# Mutating a minibinder against a thioredoxin family protein

The target is a thioredoxin family protein, or possibly one domain of it: MPPASRVLALIGKPGCHLCDDARRVVAAVVAGLPEGAPAVTVEEHDILRDPVLHEKYVEEIPVVLIDGRTHAFWRVDPARLRTALLEDR

The starting binder has 75 residues: NLHIKLSKSDKRKVRKAIKRIFGEISEEDREEAIKYLKEDKYEELIKFLKENAEIHPEVKNLLQDLIEFLLEKDQ

Computed backbone of the complex, before any changes:
Amino acid sequence: MPPASRVLALIGKPGCHLCDDARRVVAAVVAGLPEGAPAVTVEEHDILRDPVLHEKYVEEIPVVLIDGRTHAFWRVDPARLRTALLEDR
Amino acid sequence: NLHIKLSKSDKRKVRKAIKRIFGEISEEDREEAIKYLKEDKYEELIKFLKENAEIHPEVKNLLQDLIEFLLEKDQ
Repeated sequence: MPPASRVLALIGKPGCHLCDDARRVVAAVVAGLPEGAPAVTVEEHDILRDPVLHEKYVEEIPVVLIDGRTHAFWRVDPARLRTALLEDR
Repeated sequence: NLHIKLSKSDKRKVRKAIKRIFGEISEEDREEAIKYLKEDKYEELIKFLKENAEIHPEVKNLLQDLIEFLLEKDQ
């Protein structure tokens, strides 16, 4: 059985207020996960540094992917994010 | 009755969200949603998004977020 783990990709850019809000929500939710929850690795991606990500996501940022699947765009709901990070795969 | 008005940039955002959400379901439904957007038929678009949210649990939350975005633009 593989170890329980999640990769959360937060895709955004500097100077983006919605991206800042999303970052705060992600940090708070991850910090508040109960003991025994899957480990969560948070990866931040700056579309200004990656032309492929820019082309793909510029109109949708901030985007949250969980293990490569789109979880949310524009705004992140804390309760929905917590549920997604805790659910079995 | 809804009086939704989308800026040019908001239309681009909604179009890309439709493509991302429906790219996991059906090209046919994607094109129908885009048609409603192009024709500024926002009540029909919202009804269509709600219907899809009822039958596609894997994208229900994303569809609901798109619906909320549209409703925030009600004049």

The site centres on a target strand, T70 to F73, and the following loop residues, W74 and R75. Near this partly aromatic surface, the target offers an acidic loop, E59 and E60, and a helical arginine, R80. Binder helix 1 brings basic residues to the acidic loop, while helix 4 meets the strand and the target's R75 and R80.

All structures here are predictions, and every outcome is computed from them rather than measured. Mutations are always in the binder, and each trial is built on and compared with the best design so far.

## Trial 1: K to T at position 16, F to S at position 69

Binder K16 lies against target E59 and E60, and binder F69 against target W74. The pair of mutations underperforms in silico, and the binder cannot be placed reliably. Both side chains shrink, probably giving up useful packing.

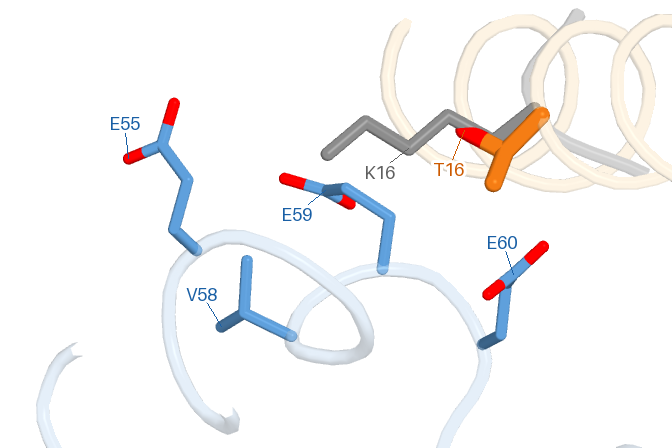
K to T at position 16, overlaid on the earlier pose near target E59 and E60, with the old side chain gray, the new orange and target residues blue. The close-ups each come from a single predicted structure, whose polar contacts are dashed; the text counts only contacts that most of the models share.

## Trial 2: K to L at position 16, D to L at position 65

Binder K16 meets the acidic loop, while D65, in helix 4, forms a salt bridge with target R80. The predicted effect is negative. No dependable pose emerges, but leucine plausibly suits these charged surroundings poorly.

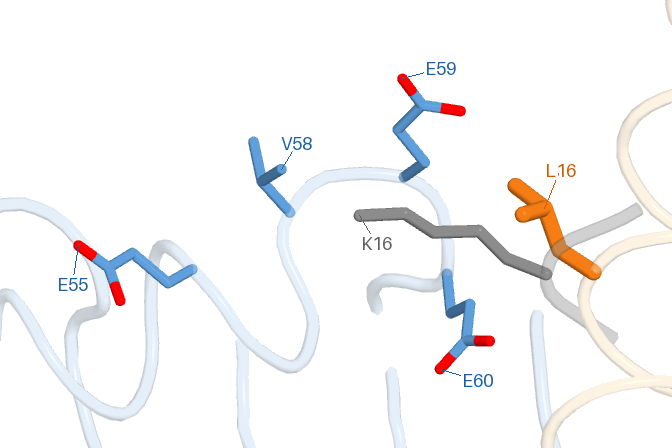
K to L at position 16, near target E59 and E60.

## Trial 3: R to E at position 20, F to Q at position 69

Binder R20 pairs with target E60, hydrogen-bonds to the backbone of target K56 and touches target Y57 and T70. Binder F69 covers target W74. These mutations are predicted to destabilize the complex. The geometry is uncertain, though a glutamate facing target E60 could turn attraction into repulsion.

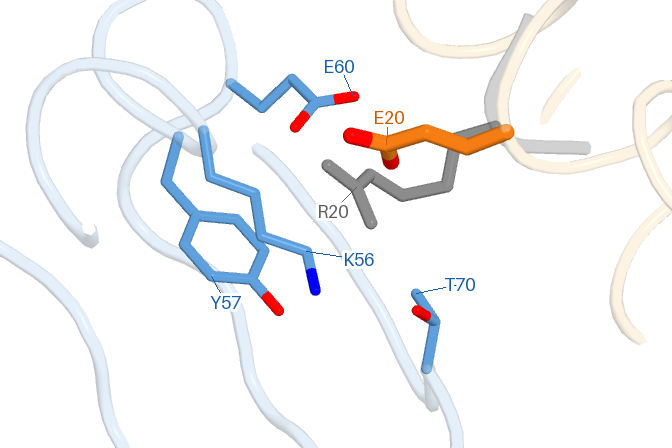
R to E at position 20, overlaid on the earlier pose near target K56, Y57 and E60.

## Trial 4: K to G at position 16, A to S at 17, N to E at 61, L to R at 66

Binder K16 touches the acidic loop, A17 and L66 the aromatic patch, and N61 the target's R80. This variant underperforms in silico, with no clear placement. Glycine may loosen helix 1, and the more polar replacements may fit badly against the rings.

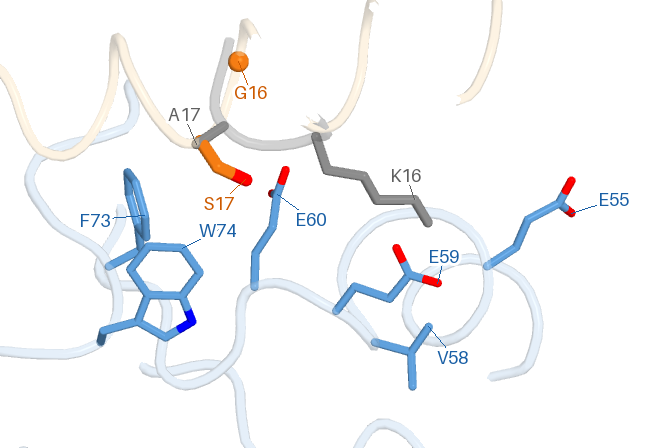
A to S at position 17 and K to G at 16, near target E59, E60, F73 and W74.

## Trial 5: I to F at position 21, N to D at 61, D to Y at 65, L to S at 66

Binder I21 rests on target F73, binder L66 on target W74, and binder N61 and D65 meet target R80. Together the mutations have a negative predicted effect. Without a trustworthy structure, disturbed packing around the rings is only a guess.

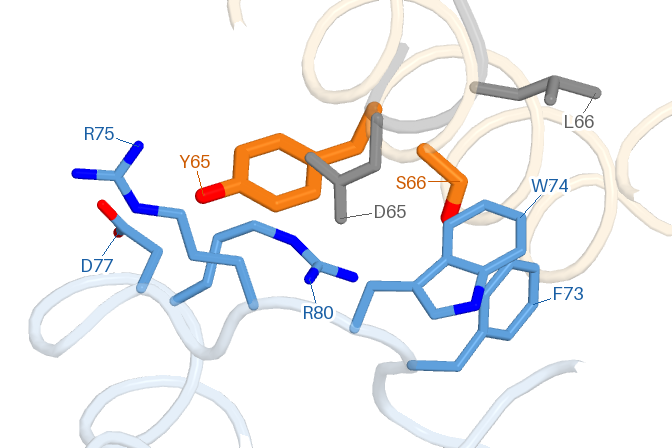
D to Y at position 65 and L to S at 66, near target F73, W74 and R80.

## Trial 6: K to M at position 16, R to Q at 20, N to E at 61, F to K at 69

Binder K16 and R20 engage the acidic loop, while N61 touches target R80 and F69 touches target W74. The set is predicted to destabilize the complex and leaves the pose unresolved. Removing positive charge opposite the acidic loop may contribute, and the starting design remains the best so far.

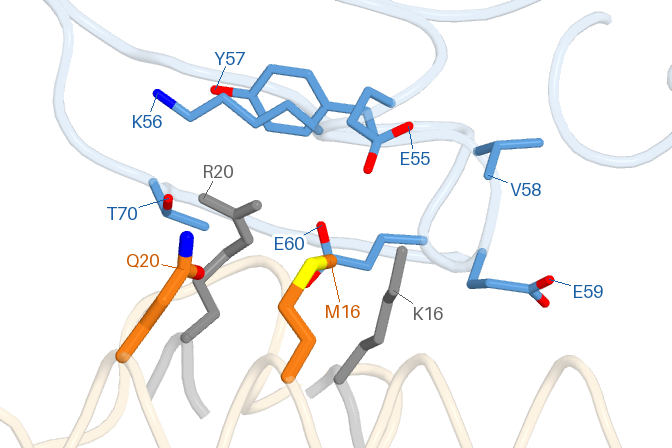
R to Q at position 20 and K to M at 16, overlaid on the earlier pose near target K56, E59 and E60.

## Trial 7: Q to E at position 64, D to N at position 74

Neither binder Q64, in helix 4, nor D74, in a loop, keeps steady contact with the target. The predicted effect is roughly neutral, and the pair is not kept. Binder E64 gains a salt bridge with target R80, so an added charge pair does not guarantee progress.

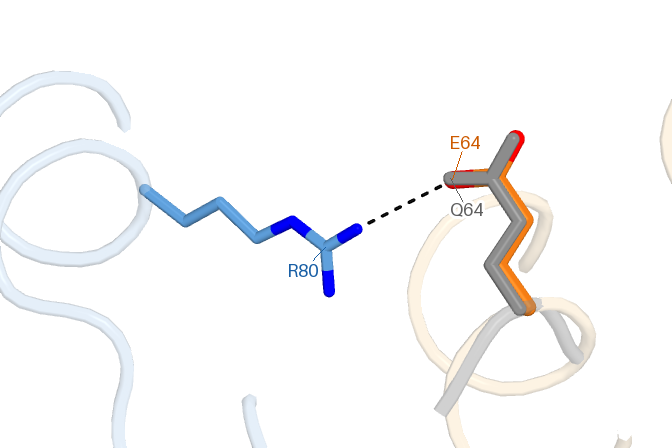
Q to E at position 64, near target R80.

## Trial 8: D to N at position 65

Binder D65 holds a salt bridge with target R80. This single mutation outperforms the start in silico and gives the new best design so far.

N65 now nestles against target A72 and F73 and hydrogen-bonds to the backbone of target F73 and R75. Binder N61 gains a hydrogen bond to the backbone of target H71, and binder E68 takes over the pairing with target R80, although binder R20 loses touch with target T70. Unlike aspartate, asparagine can donate as well as accept side-chain hydrogen bonds, which probably lets it match the exposed backbone.

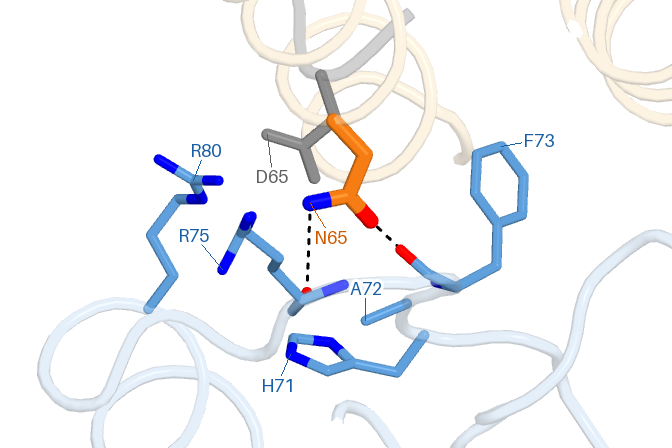
D to N at position 65, near target A72, F73, R75 and R80.

## Trial 9: N to Q at position 61

Binder N61 hydrogen-bonds to the target's H71 backbone and R80. The predicted effect is strongly negative, and no reliable pose remains. Glutamine carries the same amide one carbon farther out, suggesting that exact reach matters here.

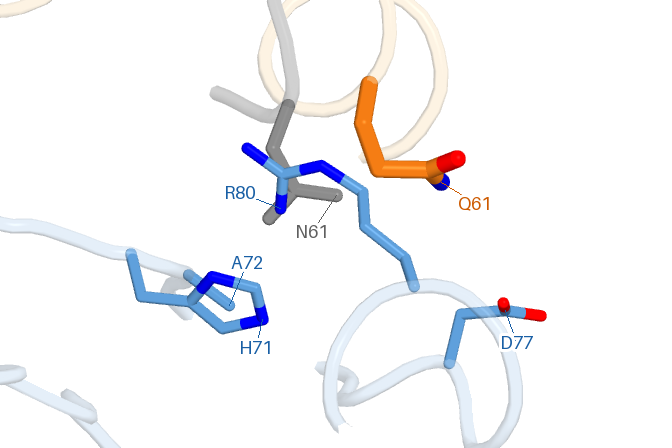
N to Q at position 61, near target H71 and R80.

## Trial 10: L to A at position 62, L to E at position 66

Binder L62 lies along the target strand from T70 to F73, and binder L66 touches target W74. The pair is predicted to destabilize the complex severely, leaving its arrangement uncertain. Alanine likely leaves a gap, while glutamate brings charge into a nonpolar contact.

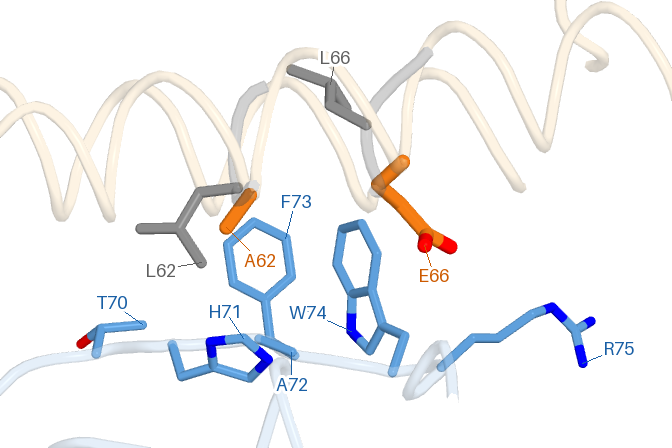
L to A at position 62 and L to E at 66, near target T70 to R75.

## Trial 11: K to E at position 47, Q to Y at 64, N to D at 65, L to K at 71

Binder K47 and L71 have no steady target partners, Q64 now hydrogen-bonds to target R80, and N65 engages the target backbone. The variant underperforms badly in silico and cannot be positioned with confidence. Undoing trial 8 is a plausible cause, though the other mutations may share responsibility.

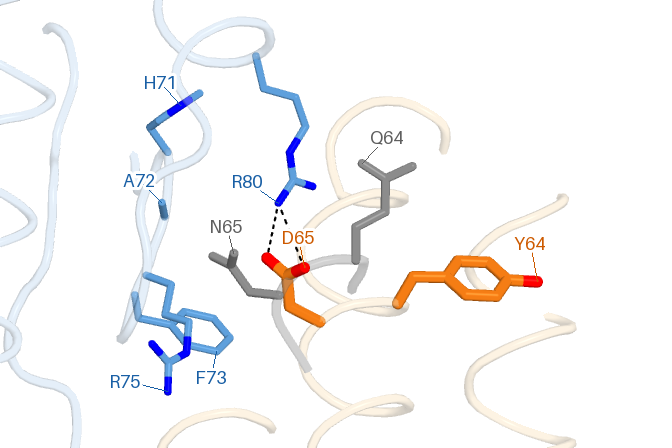
N to D at position 65 and Q to Y at 64, near target F73, R75 and R80.

## Trial 12: I to K at position 55, L to F at position 63

Binder I55, in helix 3, and L63, in helix 4, make no consistent target contact. The predicted effect is positive, and both mutations are carried forward. The new residues make no steady contact either, so the interface does not explain the gain. An effect on the binder's own fold is possible.

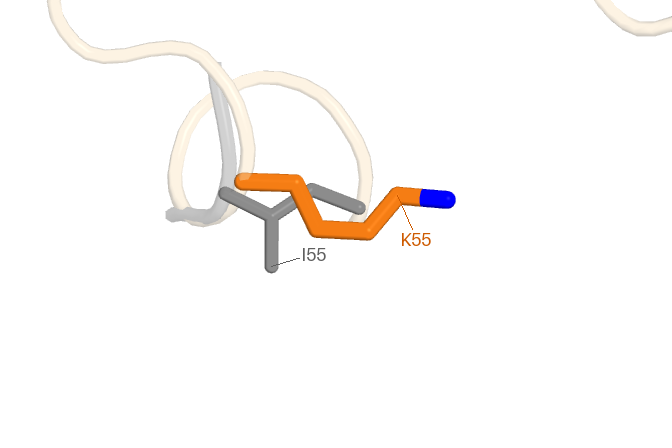
I to K at position 55, with no target residue close enough to draw.

## Trial 13: R to Q at position 12, N to R at position 65

Binder R12 forms a salt bridge with target E59, and binder N65 bonds to the backbone of target F73 and R75. In silico, the variant underperforms by a wide margin.

Binder Q12 only grazes target E59. Binder R65 still touches target F73 but lacks the backbone hydrogen bonds and sits near the like-charged target R75, while binder N61 loses its hold on target R80. Lost bonds and repulsion probably combine.

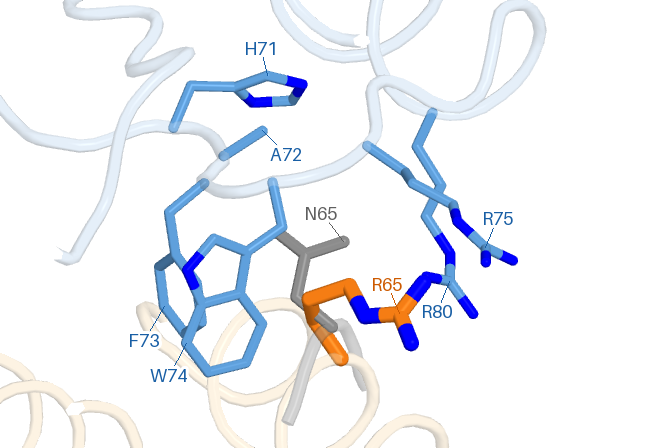
N to R at position 65, near target F73, R75 and R80.

## Trial 14: R to K at position 12, F to I at position 69

Binder R12 both lies against and pairs with target E59, and binder F69 rests on target W74. These mutations are predicted to destabilize the complex greatly.

K12 keeps the salt bridge, and I69 touches target F73 and W74. However, binder A17, N61 and L62 lose packing against target W74, H71 and A72 respectively, and binder E68 approaches the like-charged target D77. Even chemically similar replacements seem able to shift the whole fit, though neither is tested alone.

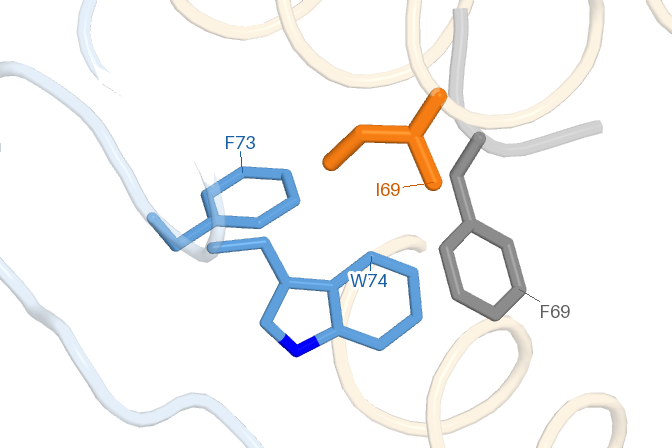
F to I at position 69, near target F73 and W74.

## Trial 15: E to K at position 32

Binder E32, in helix 2, has no regular target partner. The prediction is essentially unchanged, and the mutation is set aside. K32 finds no partner either, which likely explains the indifference.

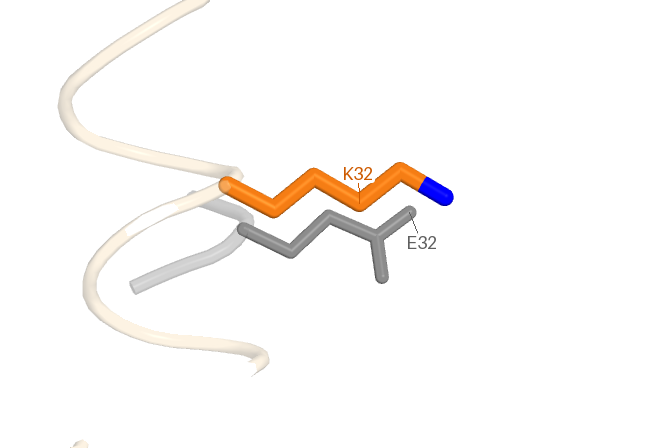
E to K at position 32, with no target residue within drawing range.

## Trial 16: E to D at position 68

Binder E68 makes a salt bridge with target R80. Shortening it has a negative predicted effect. D68 apparently cannot reach, and the loss spreads: binder Q64 no longer hydrogen-bonds to target R80, and binder N65 comes away from target A72.

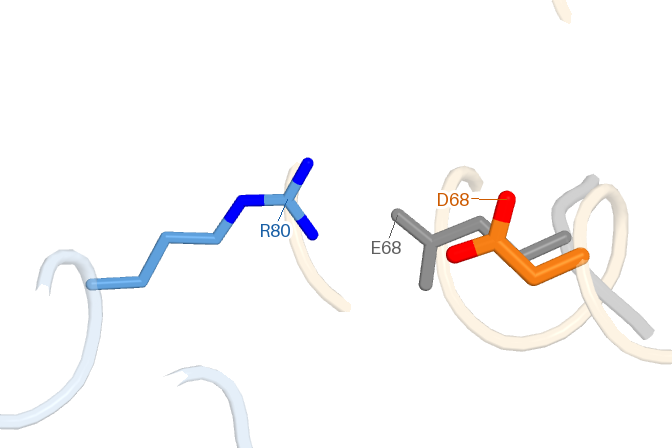
E to D at position 68, near target R80.

## Trial 17: R to N at position 20, E to D at 58, N to F at 61, L to Y at 62

Binder R20 pairs with target E60, binder loop residue E58 brushes target R69, and binder N61 and L62 meet the strand. The variant underperforms heavily in silico, with no credible pose. Bulky rings may crowd the strand, and asparagine cannot replace the salt bridge of R20.

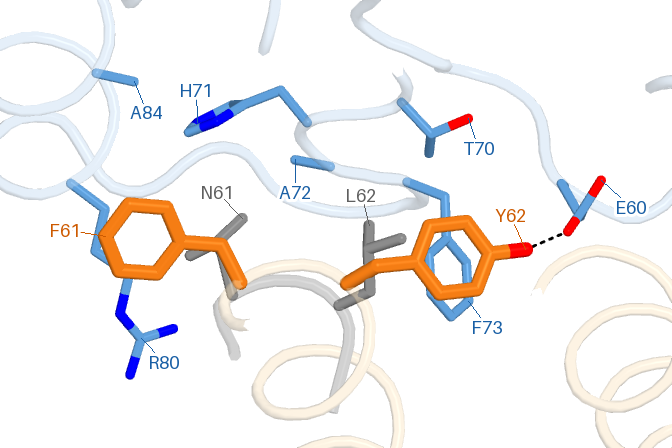
L to Y at position 62 and N to F at 61, near target T70 to F73 and R80.

## Trial 18: K to E at position 19, E to K at 27, R to M at 30, E to K at 32

Binder K19 sits in helix 1 and the others in helix 2, all without lasting target contact. The combination is predicted to stabilize the complex and becomes the best design so far.

The new residues also lack steady target contact, though binder R20 now leans on target K56. Since the position 32 mutation is neutral alone, the others probably matter, but the contacts offer little explanation.

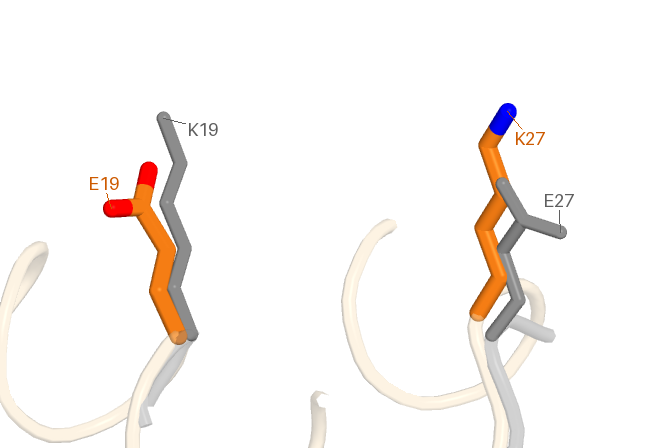
K to E at position 19 and E to K at 27, with no target residue near enough to show.

## Trial 19: L to H at position 62

Binder L62 covers target T70 to F73. The predicted effect is sharply negative, and the binder's placement becomes unreliable. A rigid, polar ring probably cannot fill the space that leucine occupies against the strand.

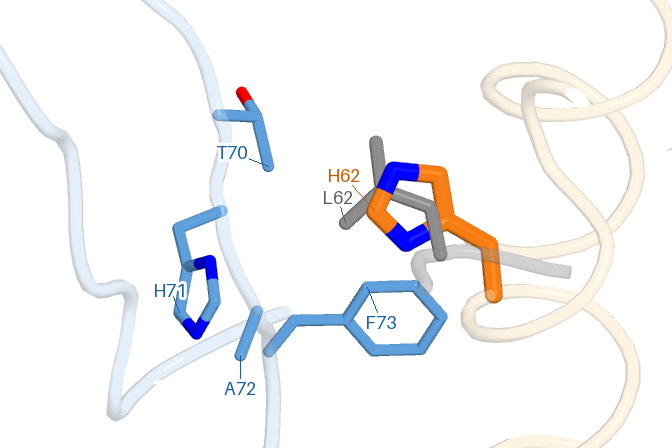
L to H at position 62, near target T70 to F73.

## The final design

The overall best comes from trial 18 and far outperforms the start in silico, with a confidently predicted interface. It combines the mutations of trials 8, 12 and 18.

Its sequence is: NLHIKLSKSDKRKVRKAIERIFGEISKEDMEKAIKYLKEDKYEELIKFLKENAEKHPEVKNLFQNLIEFLLEKDQ

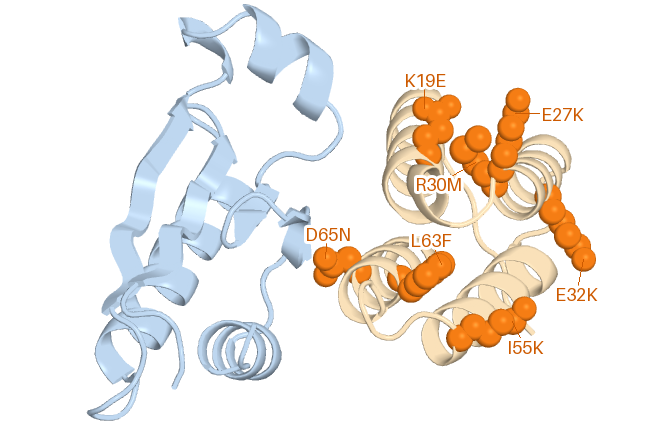
The final complex, with the target pale blue, the binder pale orange and side chains that differ from the start as orange spheres.

## What this target wants from a binder

The predictions favor short amides that hydrogen-bond to the target backbone: binder N61 for target H71, and binder N65 for target F73 and R75. They also favor leucine at binder position 62 against the strand, and glutamate at 68, long enough to reach target R80. Single mutations support each of these choices.

The remaining preferences rest on modelled contacts and combined mutations. Basic residues at binder positions 12, 16 and 20 face target E59 and E60, and binder E72 pairs with target R75. Nonpolar residues at binder positions 17, 21, 66 and 69 cover target F73 and W74. Positions outside the interface can also help, for unclear reasons.

The predictions argue against a longer amide at binder position 61, histidine at 62, a charge at 65 or a shorter acid at 68. More tentatively, they disfavor removing positive charge opposite the acidic loop or placing polar side chains on the aromatic patch.